The target is the tail completion protein.

Target sequence: MTYTDPVQVLRDAITRATGVKTVRVLQEGSLPDTWPLPLVHVYGVQSQDLDYERISSIAIDVYAKTPTGSGGVGAEALADQVADALAARPVVGASGWVDSVDVSSRLVVRDVYGVVEVVGLNVDATHRPTD

Starting binder sequence: SEIEEKIDKLAKVLSKHYKVSEEKIRNLFYKVADIAKKHGMTLREFMRELRKMSEREIIEKFGVSKEDADILKSGARIAALVLQ

The two are predicted to dock like this:
């Protein structure tokens, strides 16, 4: 019995729904204004095995420039699109599927100048071993 | 100092978000900075490791309240924006 990688499934689903680049690891040593925004960082936090399923706690950090007038999609709107993409049952990616994703909490933070926003989602992904 | 300036930036952002005094948040992050220094890590490196930890692990490892662990987690998530 092996478990599909839920982080990769969520990355696949988010990119398909939003067109936004996802990463597992943020670029080290770069200034925030050199990042290819918008950007979505998806990473595992912990998991818990039950009898027939695993619950994986995953963090999803959505980075975007603060919208100005009629410009661009902000981090809050993009995070809503991410949450909508993950509301499917199952959530399907190129690497497999996850039975369900539940958003457990949400955080909205802005930098000092209000130029770049981050919205953090904490989610629980329920998935089973592949047959 | 450079570390002090970085912690001030984090405290300012987080104080507005959590509606907690900057001083209280500064003191929390000074505790974290001392731990990072003991491990030979920069504050940014330590925040990266902290980002990977669960809330329970943070509470247990640092002996902090759930609320303080949440503040630390949020700081870790924005560190790349603030500590550059």

All structures and mutation effects described here come from computation, and none has been measured in an experiment.

## Mutant 1: Ala80Pro

Provided Ala80Pro is present, the binder's hold on the target is predicted to stay about the same. The starting design has no reliable docked position, so there are no earlier contacts to compare. In the mutant, Pro80 in helix 5 rests against target Leu26 and Trp35. A proline ring suits such aliphatic and aromatic neighbors, but it brings no clear gain alone. The starting design remains the current lead.

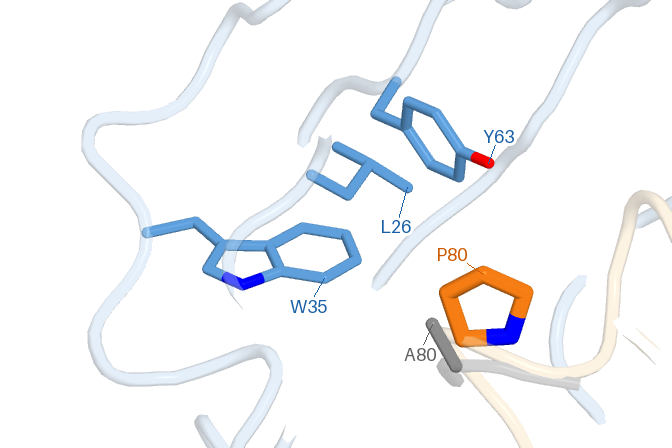
Ala80Pro near target Leu26, Trp35 and Tyr63, with the old side chain in gray, the new one in orange and target residues in blue. In every panel, a dashed line is a polar contact in that particular model; some don't hold up in repeat predictions, and the text doesn't count them.

## Mutant 2: Val13Ile

With Val13Ile, binding to the target holds steady in the model. Ile13, in helix 1, lies against target Val109 and Val112. Isoleucine keeps the branched shape of valine and adds a carbon, a reasonable match for these nonpolar partners, yet the mutation is not enough to be kept.

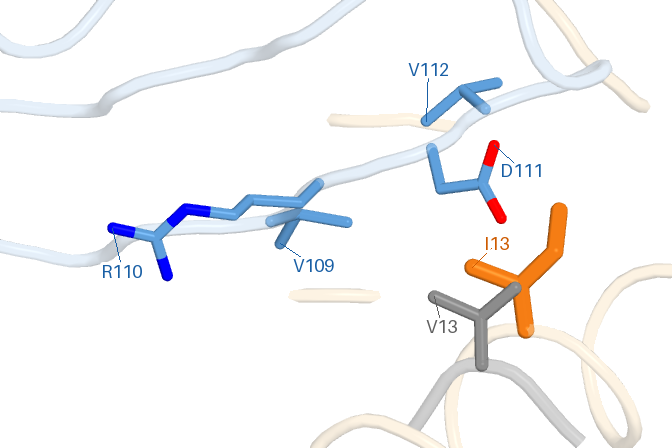
Val13Ile with target Val109, Arg110, Asp111 and Val112.

## Mutant 3: Arg44Met, Arg77Phe, Leu81Phe

Arg44Met, Arg77Phe and Leu81Phe on the binder: predicted binding is down against the current lead. Helix 3 loses a positive charge, while helix 5 loses another and gains two aromatic rings. This mutant also fails to dock convincingly, so contacts cannot explain the decline, and all three mutations are discarded.

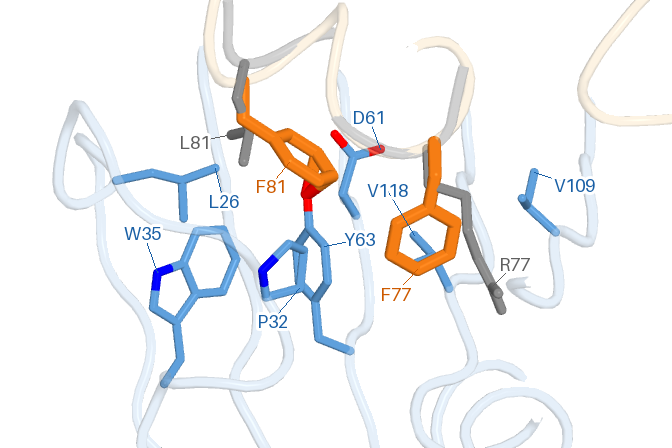
Arg77Phe and Leu81Phe, with the old binder laid onto the new pose, among target Leu26, Pro32, Trp35, Asp61, Tyr63, Val109 and Val118.

## Mutant 4: Arg44Thr, Ser54Ala, Ser74Val

When Arg44Thr, Ser54Ala and Ser74Val are present, the binder's hold is expected to loosen. They shorten a side chain in helix 3 and remove hydroxyl groups from a loop and from helix 5. With the binder's placement still uncertain, we cannot say which mutation matters, and none is retained.

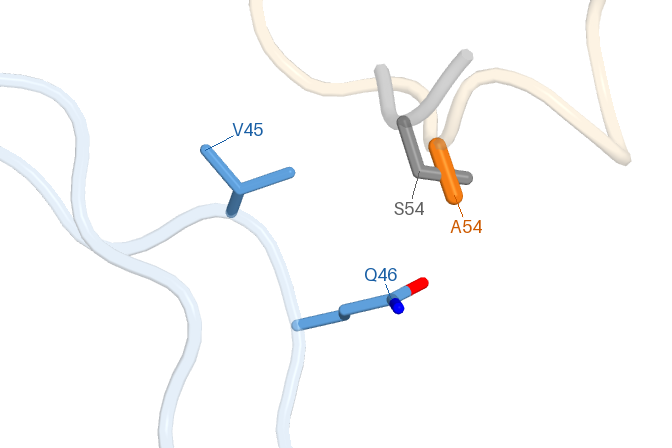
Ser54Ala beside target Val45 and Gln46.

## Mutant 5: Arg51Met

Trying Arg51Met alone, we see modelled binding drop. Methionine preserves much of arginine's reach from helix 3 but has no charge. Neither version settles into a trustworthy pose, which leaves the loss without a structural explanation. The starting design still leads.

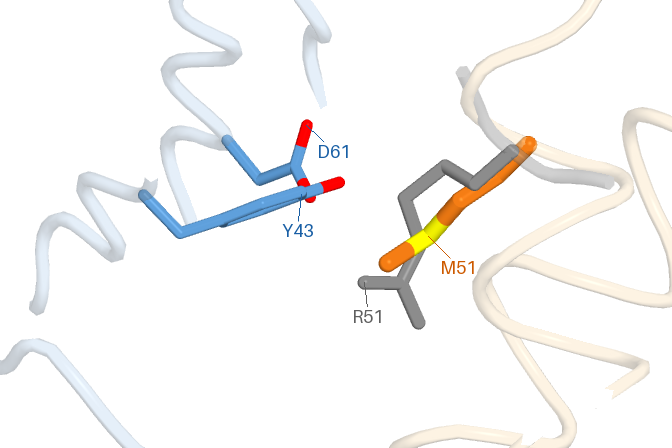
Arg51Met near target Tyr43 and Asp61, with the old binder laid onto the new pose.

## Mutant 6: Val13Ile, Ala80Pro, Leu81Ile

Val13Ile, Ala80Pro and Leu81Ile on the binder: computed binding is up. Where the starting design has no dependable pose, this mutant has a defined one. Pro80 meets target Leu26 and Trp35, and its neighbor Ile81 nestles among target Pro32, Tyr63, Val116 and Val118. Ile13 only grazes target Val109 and Val112.

The end of helix 5 thus covers a hydrophobic patch, which plausibly anchors the binder. Val13Ile and Ala80Pro each make little difference alone, but Leu81Ile is not tested separately, so the gain could come from it or from the combination. All three carry forward in the new current lead.

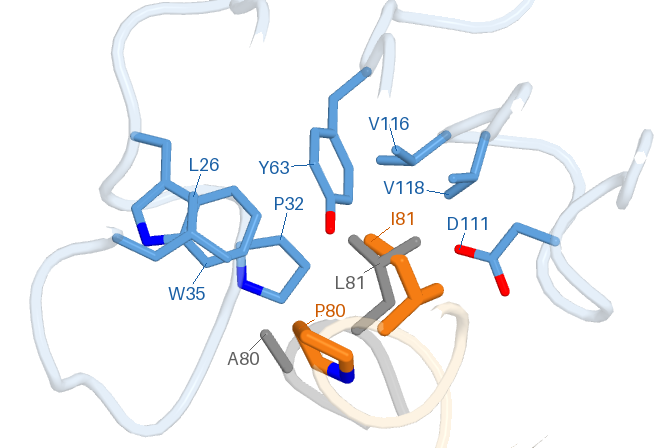
Leu81Ile and Ala80Pro with target Leu26, Pro32, Trp35, Tyr63, Asp111, Val116 and Val118.

## Mutant 7: Lys52Tyr

Provided Lys52Tyr is present, the predicted hold tightens. Lys52, in helix 3, merely brushes target Val45. Tyr52 packs against His41 and Tyr43 on a target strand and hydrogen bonds to His41. Tyrosine offers both a flat ring and a polar hydroxyl, which probably suits these aromatic, polar neighbors. This mutant becomes the current lead.

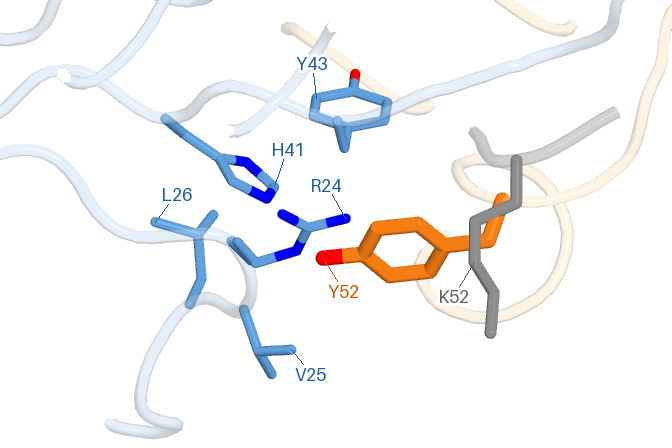
Lys52Tyr with target Arg24, Val25, Leu26, His41 and Tyr43.

## Mutant 8: Arg44Leu, Arg77Asn

With Arg44Leu and Arg77Asn, binding falls sharply in the model, and the binder no longer docks reliably. In the current lead, Arg44 makes only glancing contact with target Gly29. Arg77 does much more: it forms a salt bridge with target Asp61, lies against Gly120, and hydrogen bonds to Asn122 and the backbone of Leu121.

Arginine's long arm ends in a charged group that can serve several partners at once, whereas asparagine is short and neutral. Arg77Asn is therefore the likelier cause, although the two mutations are not separated. Both arginines stay.

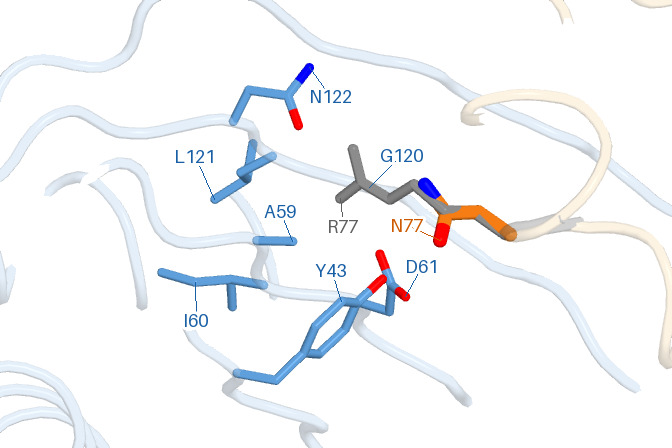
Arg77Asn, with the mutant laid onto the earlier design's pose, near target Tyr43, Ala59, Ile60, Asp61, Gly120, Leu121 and Asn122.

## Mutant 9: Ser54Leu, Asp70Gln, Gln84Asn

Ser54Leu, Asp70Gln and Gln84Asn on the binder: predicted binding is down. In the loop after helix 3, Leu54 turns serine's faint contact with target Val45 and Gln46 into real packing. Position 70, in helix 5, has no consistent partner before or after. At the binder's C terminus, Gln84 hydrogen bonds to the backbone of target Leu31, while the shorter Asn84 instead leans on Gly29 and Ser30.

The lost hydrogen bond may outweigh the added packing, but a triple mutant cannot establish that. The current lead is unchanged.

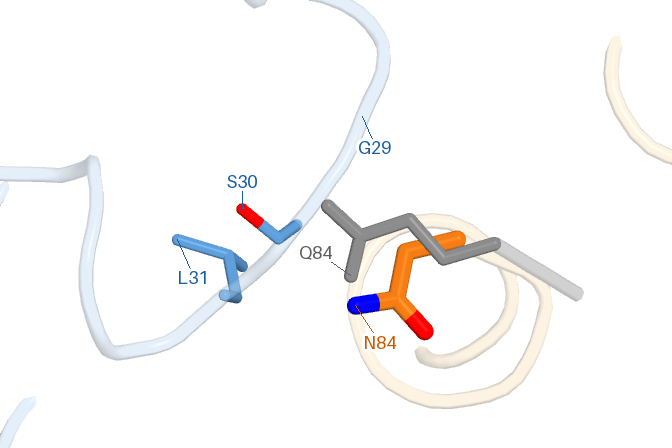
Gln84Asn near target Gly29, Ser30 and Leu31, with the old binder laid onto the new pose.

## Mutant 10: Glu55Asp, Lys73Asn, Arg77Lys

When Glu55Asp, Lys73Asn and Arg77Lys are present, the hold is predicted to loosen. Glu55 in helix 4 and Lys73 in helix 5 give up marginal contacts with target Gln46 and Val45, respectively. Lys77 keeps the salt bridge to target Asp61, but trades Gly120, Leu121 and Asn122 for contacts with Tyr43, Tyr63 and Leu107.

The whole binder shifts. Its His17 gains contacts with target Val108 and Val109, and its Arg51 bonds to target Tyr63. Meanwhile, binder Ile13 leaves target Val109, Ile81 leaves Val118, and Tyr52 loses its bond to His41. One reading is that position 77 needs arginine's broad hydrogen-bonding head as well as its charge, though the other mutations may contribute. None is kept.

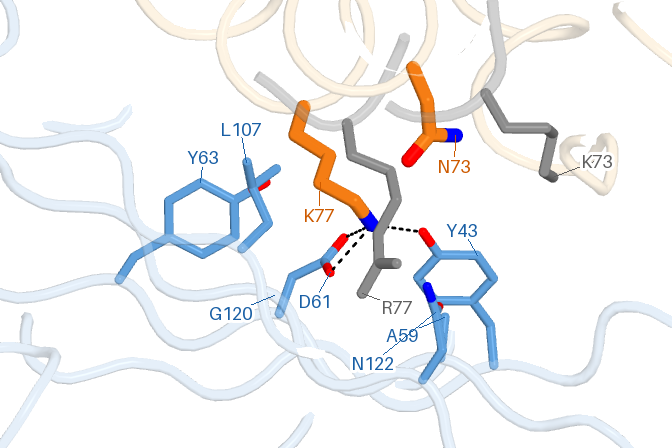
Arg77Lys and Lys73Asn with target Tyr43, Ala59, Asp61, Tyr63, Leu107, Gly120 and Asn122.

## Mutant 11: Asp70Gln

With Asp70Gln by itself, modelled binding holds steady. Neither side chain engages the target consistently, and the only new contact is elsewhere, between binder Gln84 and target Ser30. This suggests that the decline in mutant 9 involves its other mutations. The current lead keeps Asp70.

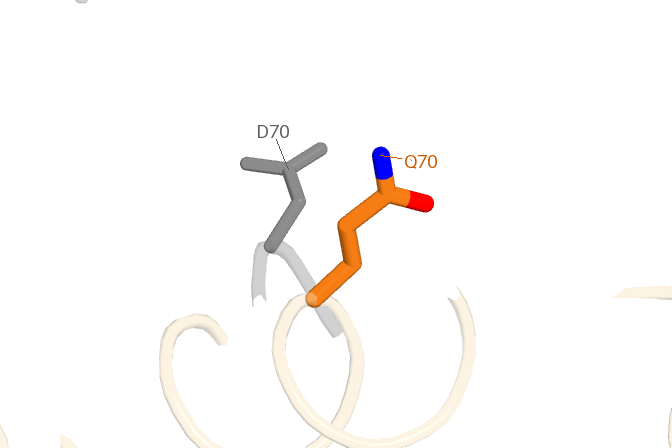
Asp70Gln, with no target residue close enough to be drawn.

## Mutant 12: Arg51Leu, Arg77Phe, Ile81Ala

Arg51Leu, Arg77Phe and Ile81Ala on the binder: computed binding is far down, and the binder sits in a different pose. Arg51 packs against target Tyr43 in the current lead, whereas Leu51 just skims Val109 and Val118. Phe77 abandons the polar network around target Asp61 for Pro32, Tyr63, Val112, Tyr113, Val116 and Val118. That is largely the patch Ile81 normally covers, and the small Ala81 ends up by target Leu26 and Glu28.

Phenylalanine finds plenty of hydrophobic company, but apparently this cannot replace a salt bridge and a well-seated isoleucine. All three mutations are dropped.

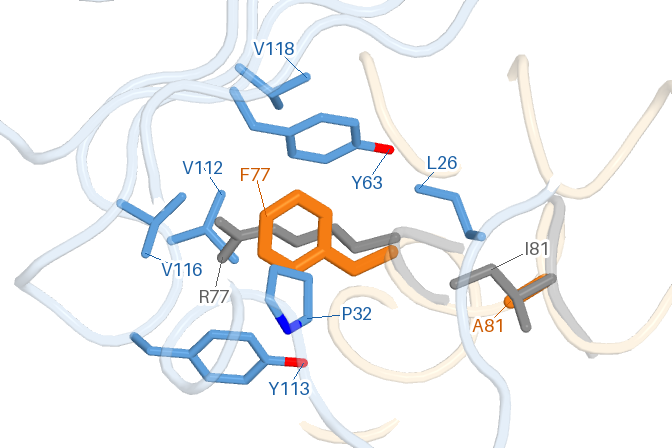
Arg77Phe and Ile81Ala, with the old binder laid onto the new pose, among target Leu26, Pro32, Tyr63, Val112, Tyr113, Val116 and Val118.

## Mutant 13: Arg56Gln, Lys73Leu

Provided Arg56Gln and Lys73Leu are present, the hold is expected to loosen. Arg56, in helix 4, and Lys73 sit at the fringe of target Gln46 and Val45, and their replacements have no lasting contact. Elsewhere, binder Ser54 gains a hydrogen bond to target Gln46 and Ser74 meets Leu107, while Ile13 loses Val109. These small exchanges do not clearly account for the result. The current lead stands.

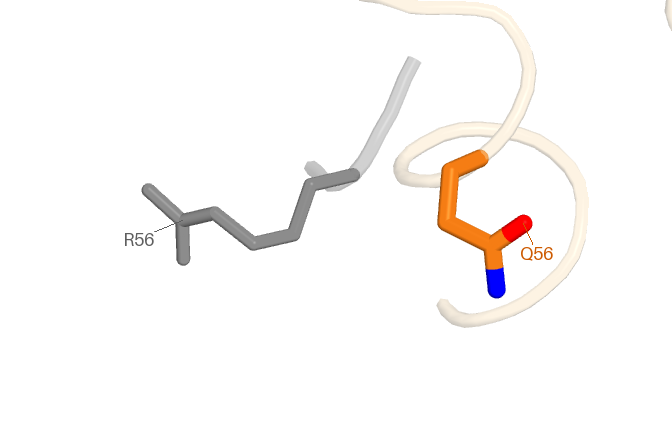
Arg56Gln, with no target residue close enough to be drawn.

## Mutant 14: His17Glu, Tyr52Lys

With His17Glu and Tyr52Lys, binding rises in the model. His17, in helix 1, packs against target Leu107. Glu17 instead runs along Val108 and Val109, hydrogen bonds to the backbone of Arg110 and forms a salt bridge with its side chain. Nearby, binder Lys16 pairs with target Asp111, and Ile13 moves from Val109 to Val112 and Tyr113.

There are costs. Lys52, the original residue, gives up the contacts with target His41 and only grazes Tyr43 and Val45. Binder Arg77 loses its bond to target Leu121, and Ile81 loses Val118. Since tyrosine is preferred at position 52 in mutant 7, Glu17 probably drives the gain, though it is not isolated here. Both mutations enter the current lead.

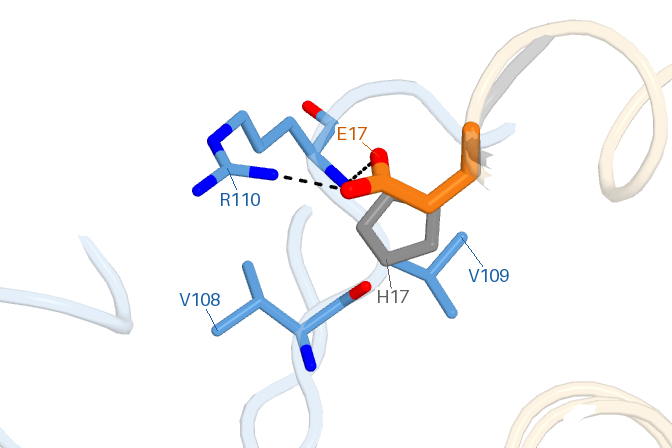
His17Glu beside target Val108, Val109 and Arg110, with the old binder laid onto the new pose.

## Mutant 15: Arg44Lys

Arg44Lys on the binder: predicted binding is flat against the current lead. Arg44 now lies against target Glu28, and Lys44 keeps that contact while adding a salt bridge. Either long, positive side chain seems to suit this acidic loop residue, and a newly formed salt bridge need not mean a net gain. Arg44 is retained.

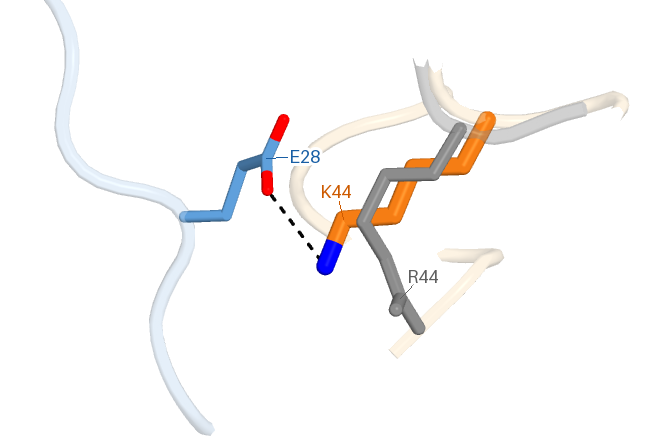
Arg44Lys beside target Glu28.

## Mutant 16: Arg51Met, Ser54Leu, Ser65Asp

When Arg51Met, Ser54Leu and Ser65Asp are present, the predicted hold tightens. Met51 still packs against target Tyr43, though it lacks Arg51's salt bridge to Glu28 and backbone hydrogen bond with Tyr43. Leu54 covers target Val45 and Gln46, which serine hardly reaches, and binder Glu57 gains a hydrogen bond to Gln46. Loop position 65 stays out of regular contact.

Nonpolar side chains plausibly suit this exposed strand face, but no one mutation can take the credit. Arg51Met is unfavorable in the starting design and Ser54Leu appears in the unfavorable mutant 9, so context seems to matter. All three join the current lead.

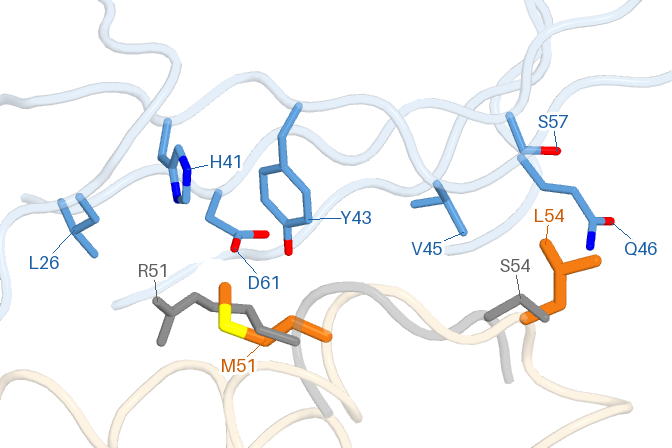
Arg51Met and Ser54Leu with target Leu26, His41, Tyr43, Val45, Gln46, Ser57 and Asp61.

## Mutant 17: Glu17Asn, Met41Leu, Lys52Tyr

With Glu17Asn, Met41Leu and Lys52Tyr, modelled binding drops steeply. Asn17 keeps the packing against target Val109 and the hydrogen bond to the Arg110 backbone, but loses the salt bridge and the packing against Val108 and Arg110. Binder Ile78 also slips off target Val112 and Val118. Loop position 41 has no stable partner either way, and Tyr52 reaches target Tyr43 without its earlier bond to His41. Position 17 is the main suspect, and none of the mutations is kept.

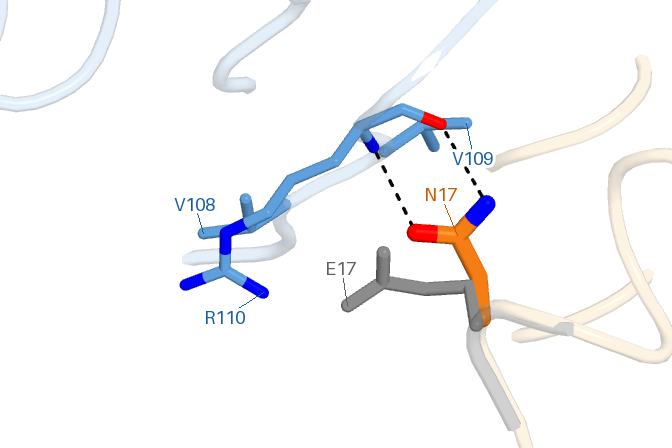
Glu17Asn with target Val108, Val109 and Arg110.

## Mutant 18: Glu17Asn

Glu17Asn alone on the binder: predicted binding is again far down. The same contacts disappear at position 17, while binder Glu57 loses its bond to target Gln46 and Ile78 leaves Val112. This mutation is thus sufficient for a large loss, and the surviving backbone hydrogen bond does not prevent it. Asparagine is both shorter than glutamate and uncharged, so either property could matter. Glu17 stays.

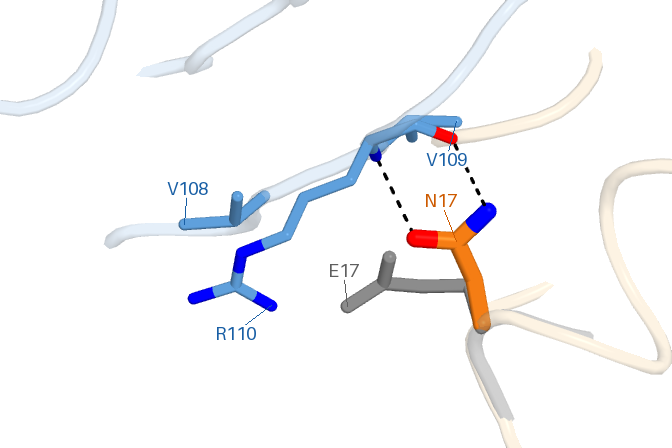
Glu17Asn as a single mutation, beside target Val108, Val109 and Arg110.

## Mutant 19: Glu17Asp

Provided Glu17Asp is present, the hold is predicted to loosen, though less severely than with asparagine. Asp17 preserves the salt bridge and backbone hydrogen bond to target Arg110, and it packs against Val109 and Arg110, but it no longer reaches Val108. Aspartate and asparagine are similar in size, so their difference points to the value of the negative charge. The remaining gap to glutamate suggests that length counts too. The current lead keeps Glu17.

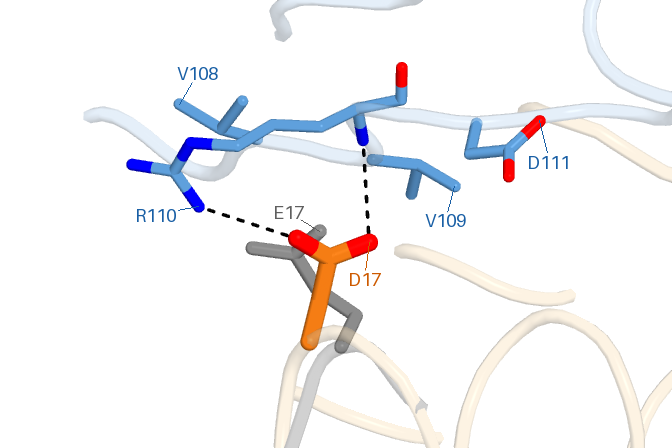
Glu17Asp with target Val108, Val109, Arg110 and Asp111.

## The resulting design

Mutant 16 is the best design overall, with a confidently modelled interface and far better predicted binding than the start. It carries Val13Ile, His17Glu, Arg51Met, Ser54Leu, Ser65Asp, Ala80Pro and Leu81Ile, with position 52 back at lysine.

Final binder sequence: SEIEEKIDKLAKILSKEYKVSEEKIRNLFYKVADIAKKHGMTLREFMRELMKMLEREIIEKFGVDKEDADILKSGARIAPIVLQ

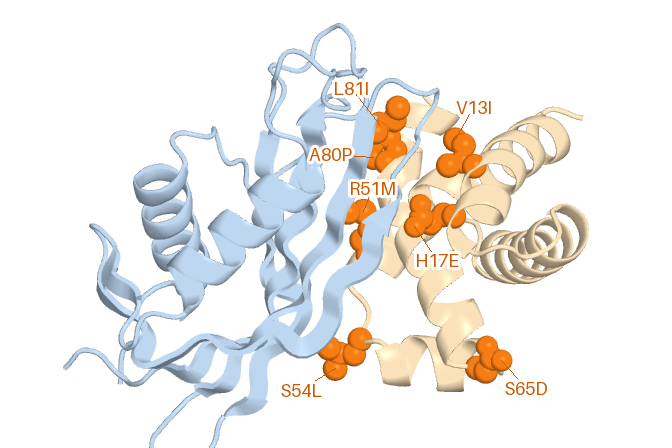
The whole final complex, with the target in pale blue, the binder in pale orange and the side chains that differ from the start as orange spheres.

## What this target wants

The predictions favor a binder that combines hydrophobic packing with well-placed charges. The best-supported requirement is glutamate at binder position 17, long enough to lie along target Val108 and Val109 and charged to pair with Arg110. Arginine at position 77 also appears central, engaging target Asp61, Tyr63, Gly120 and Asn122. Every mutant that replaces it fares worse, although each also carries other mutations.

Around these, the models favor branched nonpolar side chains. Binder Ile13, Ile78, Ile81 and Val82 share the patch formed by target Tyr63, Val109, Val112, Tyr113, Val116 and Val118, while Pro80 meets Leu26. Binder Met51 and Leu54 cover target Tyr43, Val45 and Gln46, with Glu57 bonding to Gln46. At the edges, positive side chains meet target acids: binder Arg44 and Arg48 pair with Glu28, and Lys16 with Asp111. Lysine serves about as well at position 44.

The predictions argue against shortening or neutralizing Glu17 and, less directly, against replacing Arg77 or shrinking Ile81. They also discourage adding hydrophobic contact at the expense of the salt bridges that appear to keep the binder in place.